The target is a phage tail protein from Megamonas hypermegale.

Target sequence: MALIGTFGDIMFEVDMLNARIIKDYSRKISMRLAKHEIIGQKPLIEVLGEDLDEISFTMHLNSKLGIDPTKEFSKLQKICIGGQANYLILGMKLVSENPFIIESLSQEIKVVNSIGETVISDINISLKEYPVQSVLNTSGSSNNNGGVKLPWSLS

Starting minibinder: SGPVYDLVFQPGDSPREVVDILVEVLYDRLGLSESETMRRTRRVMQAFIAAKIAGRPLRVRLDRHN

Predicted complex (target, then binder):
Amino acid sequence: MALIGTFGDIMFEVDMLNARIIKDYSRKISMRLAKHEIIGQKPLIEVLGEDLDEISFTMHLNSKLGIDPTKEFSKLQKICIGGQANYLILGMKLVSENPFIIESLSQEIKVVNSIGETVISDINISLKEYPVQSVLNTSGSSNNNGGVKLPWSLS
Amino acid sequence: SGPVYDLVFQPGDSPREVVDILVEVLYDRLGLSESETMRRTRRVMQAFIAAKIAGRPLRVRLDRHN
């Protein structure tokens, strides 16, 4: 069973049977802390709040399965350089309440054919959380405009 | 012909709930494949980012074709 994911215009699968395999997926959640040194004692830690999440993974691309690794890298490069914020969706579920930007990309070309075309490559992708604030999100901590209603009773 | 769903998402709505509703309508009710459900969901979510920034509702009409 393949989990299908998206990030912007990029569609990918999260199992080993497809042309765009994600591996080494990791998510890092960090807190901002202040450390206050105390002479002769362990330091005092002050919790300042959440830091931005980081997500990293590797896309393994195999052209024998019907994709062009060079074209796929170009798509990711455009998203990265353009600073395009996109939601990350895996298995038809949103990963985070915030979109992400591509903080960095690197490519390792593994196999090249006799005419110089890339056959197999790995793309290392680092995402950084990119909070988007709505004009309407300035009201209190309680979200009185929360919840989405389906209009099924009106159809 | 076939069912049509008219949805309105407010800029303050939870993106997770928006995705869950889109998946329910596209996958469960309209019977689209997982691939097509994801393709259309990501497109709506791109528009939702713009709607959140603009502070305006996003109106979406969903059927088997579009």

The structures and binding effects described here are computed predictions, not measurements.

Trial 1. Binder Ile21, in the first helix, packs against the target's Val148 and Leu150. In the computational model, does I21W tighten or loosen the complex?

Prediction: It tightens the complex. Trp21 lies against the target's Leu150, Pro151 and Trp152. Binder Tyr5 now also meets that tryptophan, while binder Asp6 makes a backbone hydrogen bond with target Ser153 and another bond to Ser155. The broad indole ring probably helps seat the target's tail along the binder's first strand. I21W enters the running best.

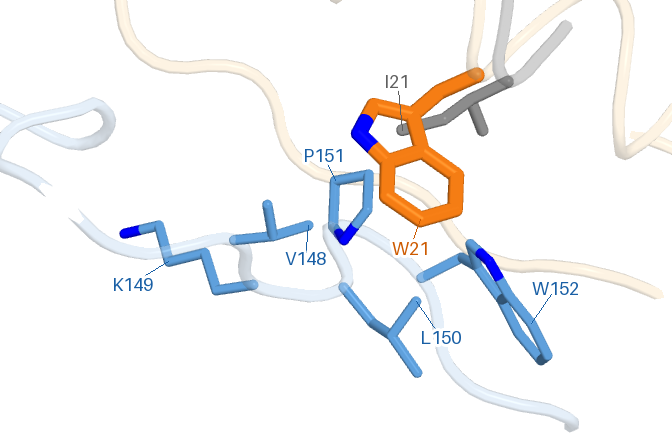
I21W near target Val148 through Trp152, with the old side chain gray, the new one orange and target residues blue. Throughout, dashed lines are the polar contacts of just the one model drawn; a bond that most other predictions lack is treated as absent in the text.

Trial 2. Binder Gly12, in a loop, grazes target Ser134, and Ile49, in the second helix, rests on target Asn86, Tyr87 and Pro99. Is predicted binding better after G12P and I49L, or not?

Prediction: Better, yes. Pro12 still only grazes Ser134. Leu49 keeps Tyr87 and Pro99 and exchanges Asn86 for Ala85 and Val132, and binder Met45 reaches target Ile89. Leucine may fit this largely nonpolar patch better, or proline may stiffen the loop, but their effects cannot be separated. Both are carried forward.

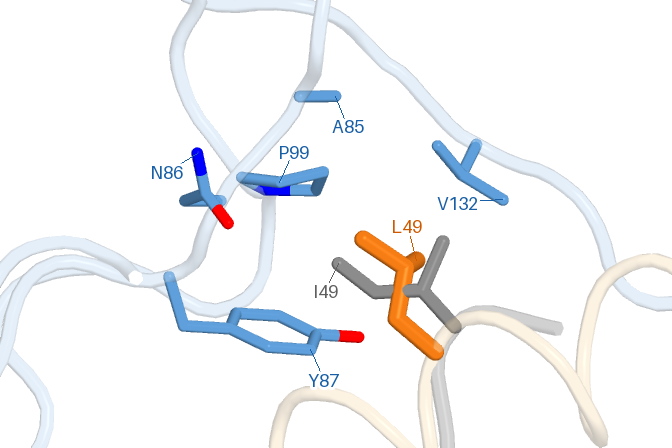
I49L with target Ala85, Asn86, Tyr87, Pro99 and Val132.

Trial 3. Binder Asp63 sits in a loop with no lasting target contact. Say we introduce D63S. Gain, loss, or no real change in modelled binding?

Prediction: No real change. Serine makes no steady contact either, so the charge here seems to matter little. Asp63 stays.

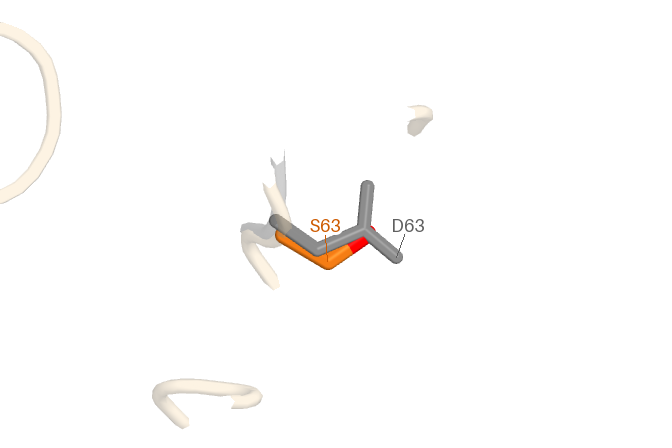
D63S, with no target residue near enough to draw.

Trial 4. Binder Val4, just before the first strand, touches target Ser155 and shares a backbone hydrogen bond with it. Relative to the running best, would V4T be expected to raise or lower binding?

Prediction: Neither; it would likely leave binding unchanged. The packing on Ser155 goes, as does binder Met45's contact with target Ile89, but the hydrogen bond survives. Threonine is branched like valine and plausibly holds the backbone in the same shape. Val4 stays.

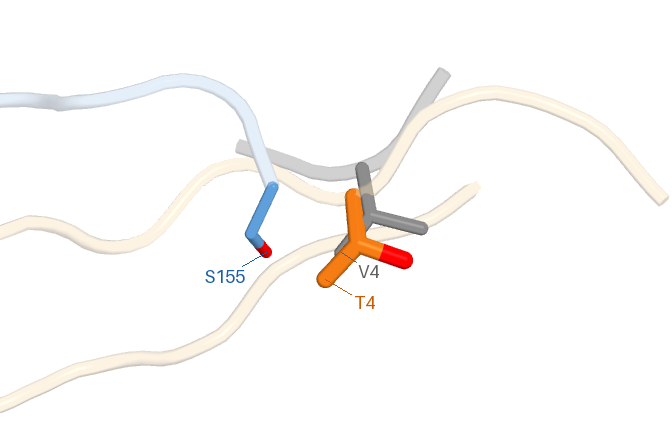
V4T beside target Ser155.

Trial 5. Binder Phe9, in the first strand, lies against target Pro151. Would F9A leave the binder gripping the target any differently in the model?

Prediction: No, essentially no differently. Ala9 loses the contact, and binder Tyr5, Val8 and Ser14 let go of target Trp152, Pro151 and Glu97, respectively. Meanwhile binder Pro15 picks up target Leu94, and Phe48 picks up target Tyr87, which may offset the losses. The mutation is not kept.

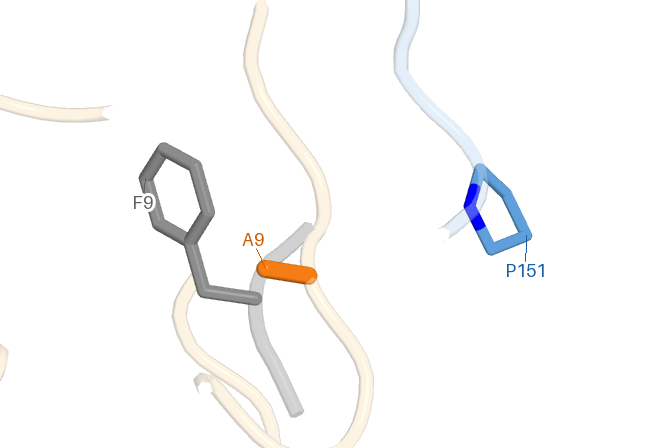
F9A beside target Pro151.

Trial 6. Binder Pro15, early in the first helix, packs against target Tyr87 and Glu97. Gln46, in the second helix, touches target Gly8 and hydrogen-bonds to Asp9. Do P15K and Q46T together tighten or loosen the modelled complex?

Prediction: They loosen it greatly. The model cannot place the binder with confidence, so no new contacts can be described. A long, flexible lysine may fit poorly where proline's compact ring sat, and threonine may be too short to reach Asp9. Either could be responsible, and both are dropped.

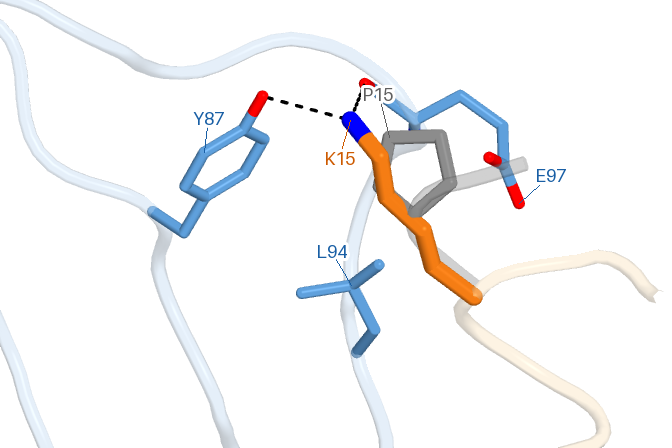
P15K with target Tyr87, Leu94 and Glu97.

Trial 7. Binder Arg42, in the second helix, leans on target Thr6 and forms a salt bridge with Asp9. Does R42S improve computed binding, or not?

Prediction: It does. The salt bridge disappears, as does binder Met45's contact with target Ile89. Ser42 still packs on Thr6, however, and now hydrogen-bonds to it and to the backbone of target Gly8. Short, close hydrogen bonds appear to be worth more here than an ion pair made by a bulky, mobile side chain. R42S joins the running best.

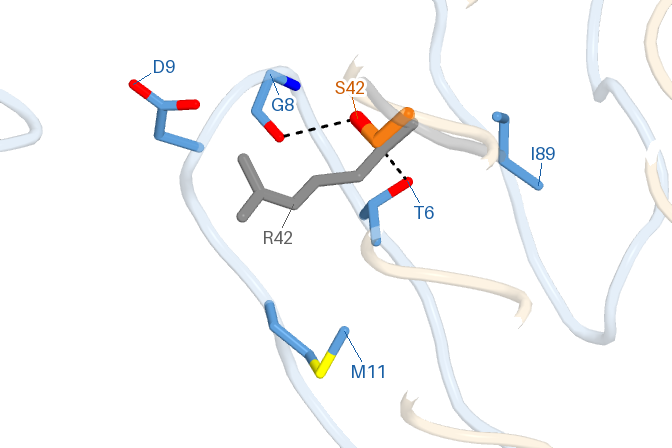
R42S with target Thr6, Gly8, Asp9, Met11 and Ile89.

Trial 8. Binder Tyr27, in the first helix, rests on target Met92. Suppose we make Y27F. Gain, loss, or no real change in predicted binding?

Prediction: No real change. Phenylalanine meets Met92 too, suggesting that the ring makes the contact and the hydroxyl adds little. Tyr27 stays.

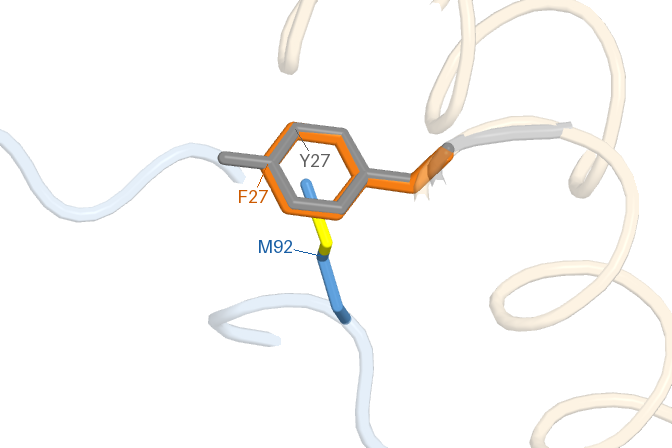
Y27F beside target Met92.

Trial 9. Binder Pro11, in the loop after the first strand, only brushes target Ser134. Would P11A be expected to raise or lower binding?

Prediction: Neither, most likely. Alanine brushes the same serine. Binder Arg16 gains a hydrogen bond to the backbone of target Val95, while binder Lys52 leaves Ser134. Position 11 seems too peripheral for this swap to count, and proline remains.

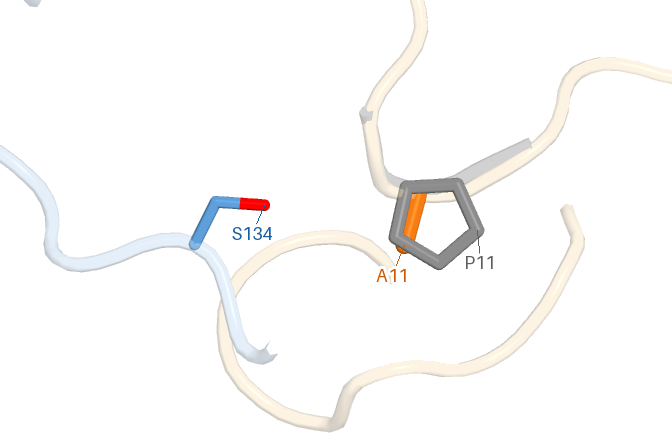
P11A near target Ser134.

Trial 10. Binder Pro3, near the start of the chain, grazes target Leu154, while Arg61, in the second strand, has no steady partner on the target. With P3V and R61D, would the binder be expected to bind any differently from the running best?

Prediction: Yes, more weakly. Neither new residue holds a target contact, and the binder shifts position. Its Pro15 and Arg16 make new contacts with target Leu94, and its Phe48 with target Tyr87. The contacts do not explain the decline or show which mutation causes it. Both are set aside.

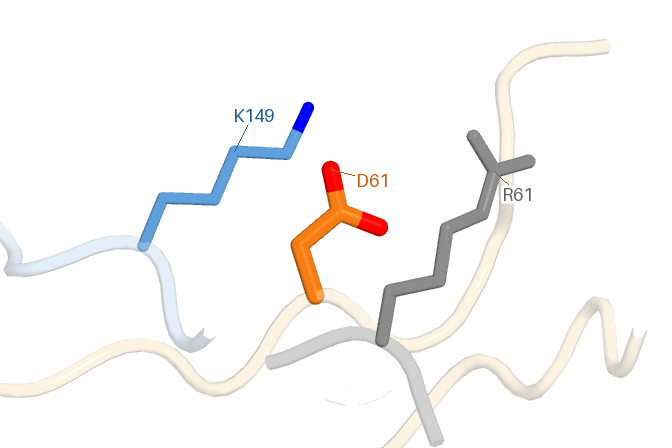
R61D near target Lys149, with the old binder laid onto the new pose.

Trial 11. Binder Glu34, in the second helix, touches target Met92. In the model, does E34I tighten or loosen the complex?

Prediction: Neither; the complex holds about as well as before. Isoleucine leaves Met92 for the target's Met1 and Ile4, apparently an even exchange of nonpolar neighbours. Glu34 stays.

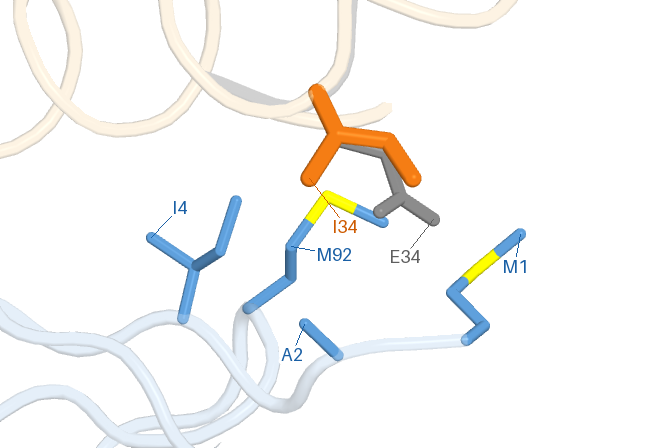
E34I with target Met1, Ala2, Ile4 and Met92.

Trial 12. Binder Met38, in the second helix, nestles among target Ile4, Gly5, Thr6, Ile89 and Met92. Is modelled binding better after M38I, or not?

Prediction: Not better; about the same. The shorter isoleucine gives up Thr6 and Ile89 but reaches target Leu3, whose backbone also bonds to binder Ser35. Binder Arg16 moves from target Leu94 to the backbone of Val95, and binder Val19 meets target Lys93. The site seems to accept either hydrophobic shape, and Met38 is retained.

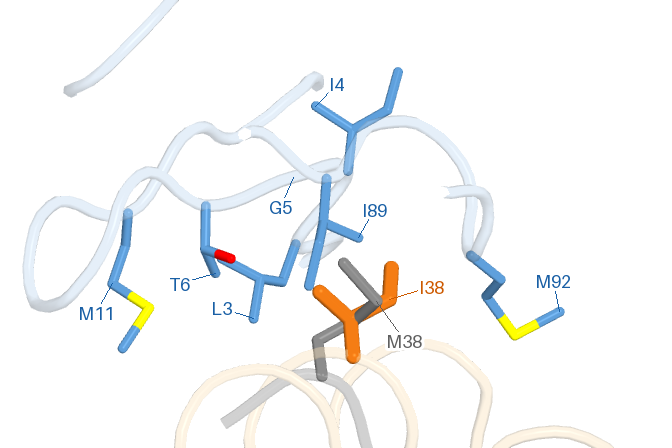
M38I with target Leu3 through Thr6, Met11, Ile89 and Met92.

Trial 13. Binder Val4 has its backbone hydrogen bond with target Ser155, and Ala54, in the second helix, makes no regular target contact. Say we introduce V4E and A54V. Gain, loss, or no real change in computed binding?

Prediction: Loss. Neither new residue keeps hold of the target, so the Ser155 bond is gone. The pose shifts and binder Trp21 parts from target Leu150, although binder Pro15, Val19 and Phe48 gain contacts with target Leu94, Ile89 and Tyr87, respectively. Unbranched glutamate may support the backbone pairing less well than valine or threonine, but A54V could also be responsible. Neither is kept.

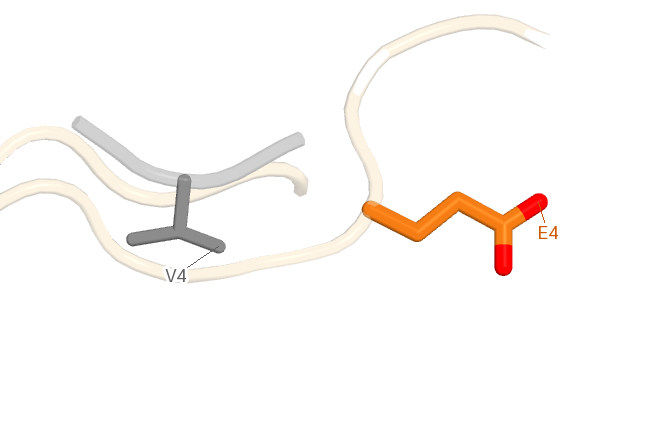
V4E, with the old binder laid onto the new pose and no target residue near enough to draw.

Trial 14. Binder Val8, in the first strand, shares a backbone hydrogen bond with target Pro151. Relative to the running best, should we expect V8Y to raise or lower binding?

Prediction: Neither, in all likelihood. Tyrosine keeps the bond and adds no packing, so this position appears to work through its main chain. Val8 stays.

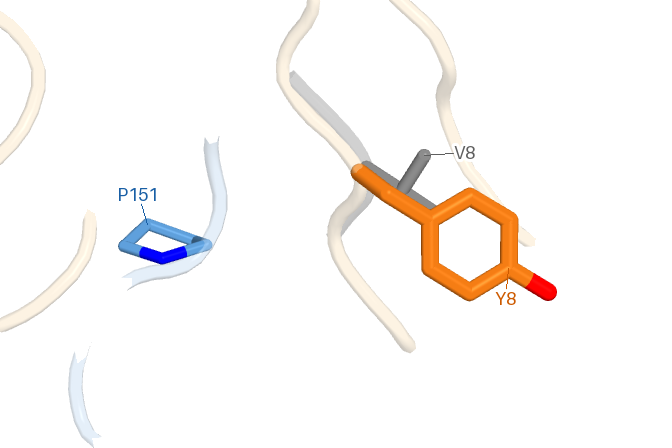
V8Y beside target Pro151.

Trial 15. Binder Ser35, in the second helix, lightly touches target Ile4 and Met11. Would S35W make any difference to predicted binding?

Prediction: No, essentially none. Tryptophan packs against both residues and target Glu13. Binder Val19 also reaches target Ile89, and binder Arg43 forms a salt bridge with target Asp9. Why these extra contacts bring no benefit is unclear. Ser35 stays.

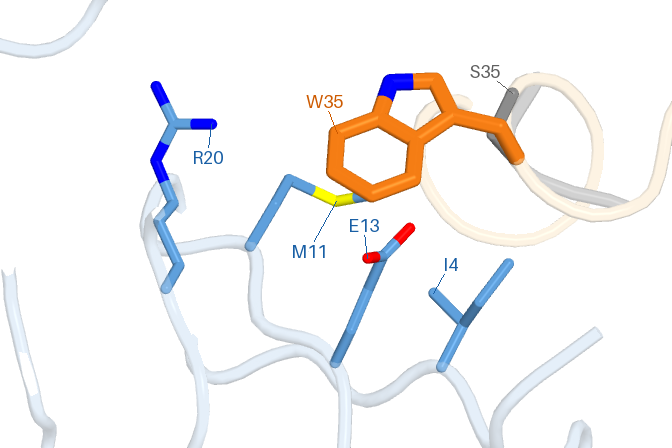
S35W with target Ile4, Met11, Glu13 and Arg20.

Trial 16. Binder Arg61, in the second strand, lacks a steady target contact. Does R61Y tighten or loosen the modelled complex?

Prediction: Neither. The pose shifts, but tyrosine finds no lasting partner either. Losing the positive charge is thus unlikely to explain trial 10 alone, which leaves the added negative charge, P3V or both. Arg61 stays.

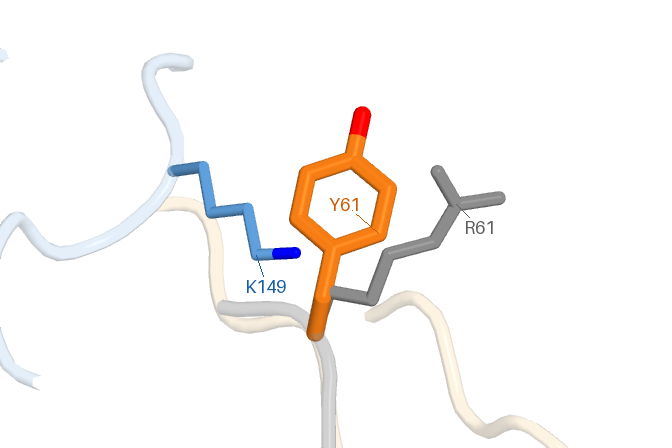
R61Y near target Lys149, with the old binder laid onto the new pose.

The best design overall comes from trial 7 and carries G12P, I21W, R42S and I49L. It is predicted to bind far better than the starting design, with a confidently modelled interface.

Final sequence: SGPVYDLVFQPPDSPREVVDWLVEVLYDRLGLSESETMRRTSRVMQAFLAAKIAGRPLRVRLDRHN

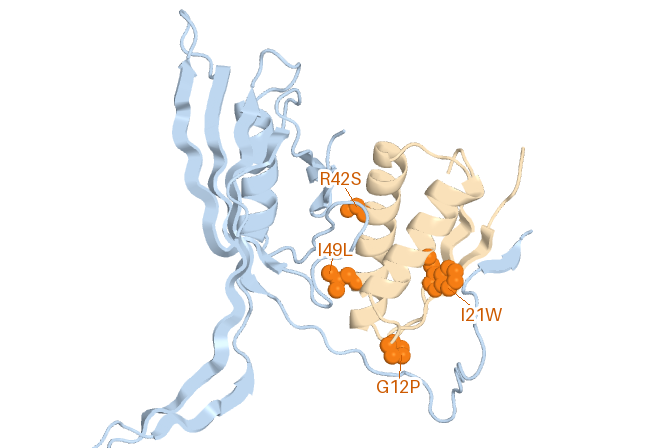
The final complex, with the target pale blue, the binder pale orange and the side chains that differ from the start as orange spheres.

The predictions favor a binder that holds both the target's tail and its body. For the tail, they favor a large aromatic ring at binder position 21, against target Leu150, Pro151 and Trp152, and backbone hydrogen bonds from binder positions 4, 6 and 8. Valine or threonine serves at 4, and valine or tyrosine at 8.

On the body, they favor a small hydrogen-bonding serine at binder position 42, facing target Thr6 and Gly8, over a salt-bridging arginine. Leucine at 49, against target Ala85, Tyr87, Pro99 and Val132, is favored in combination with binder Pro12. Around target Met92, either tested ring works at binder position 27, and either methionine or isoleucine at 38. The binder's first helix completes the interface, with Pro15, Arg16 and Val19 spread over target Tyr87, Leu94 and Glu97, and Asp20 paired with target Lys93.

The models argue most strongly against replacing binder Pro15 and Gln46 with lysine and threonine, and also against P3V with R61D and V4E with A54V, though each warning applies only to the pair. They show little to gain from the substitutions tried at binder positions 9, 11, 34, 35 and 63, even where those add contacts.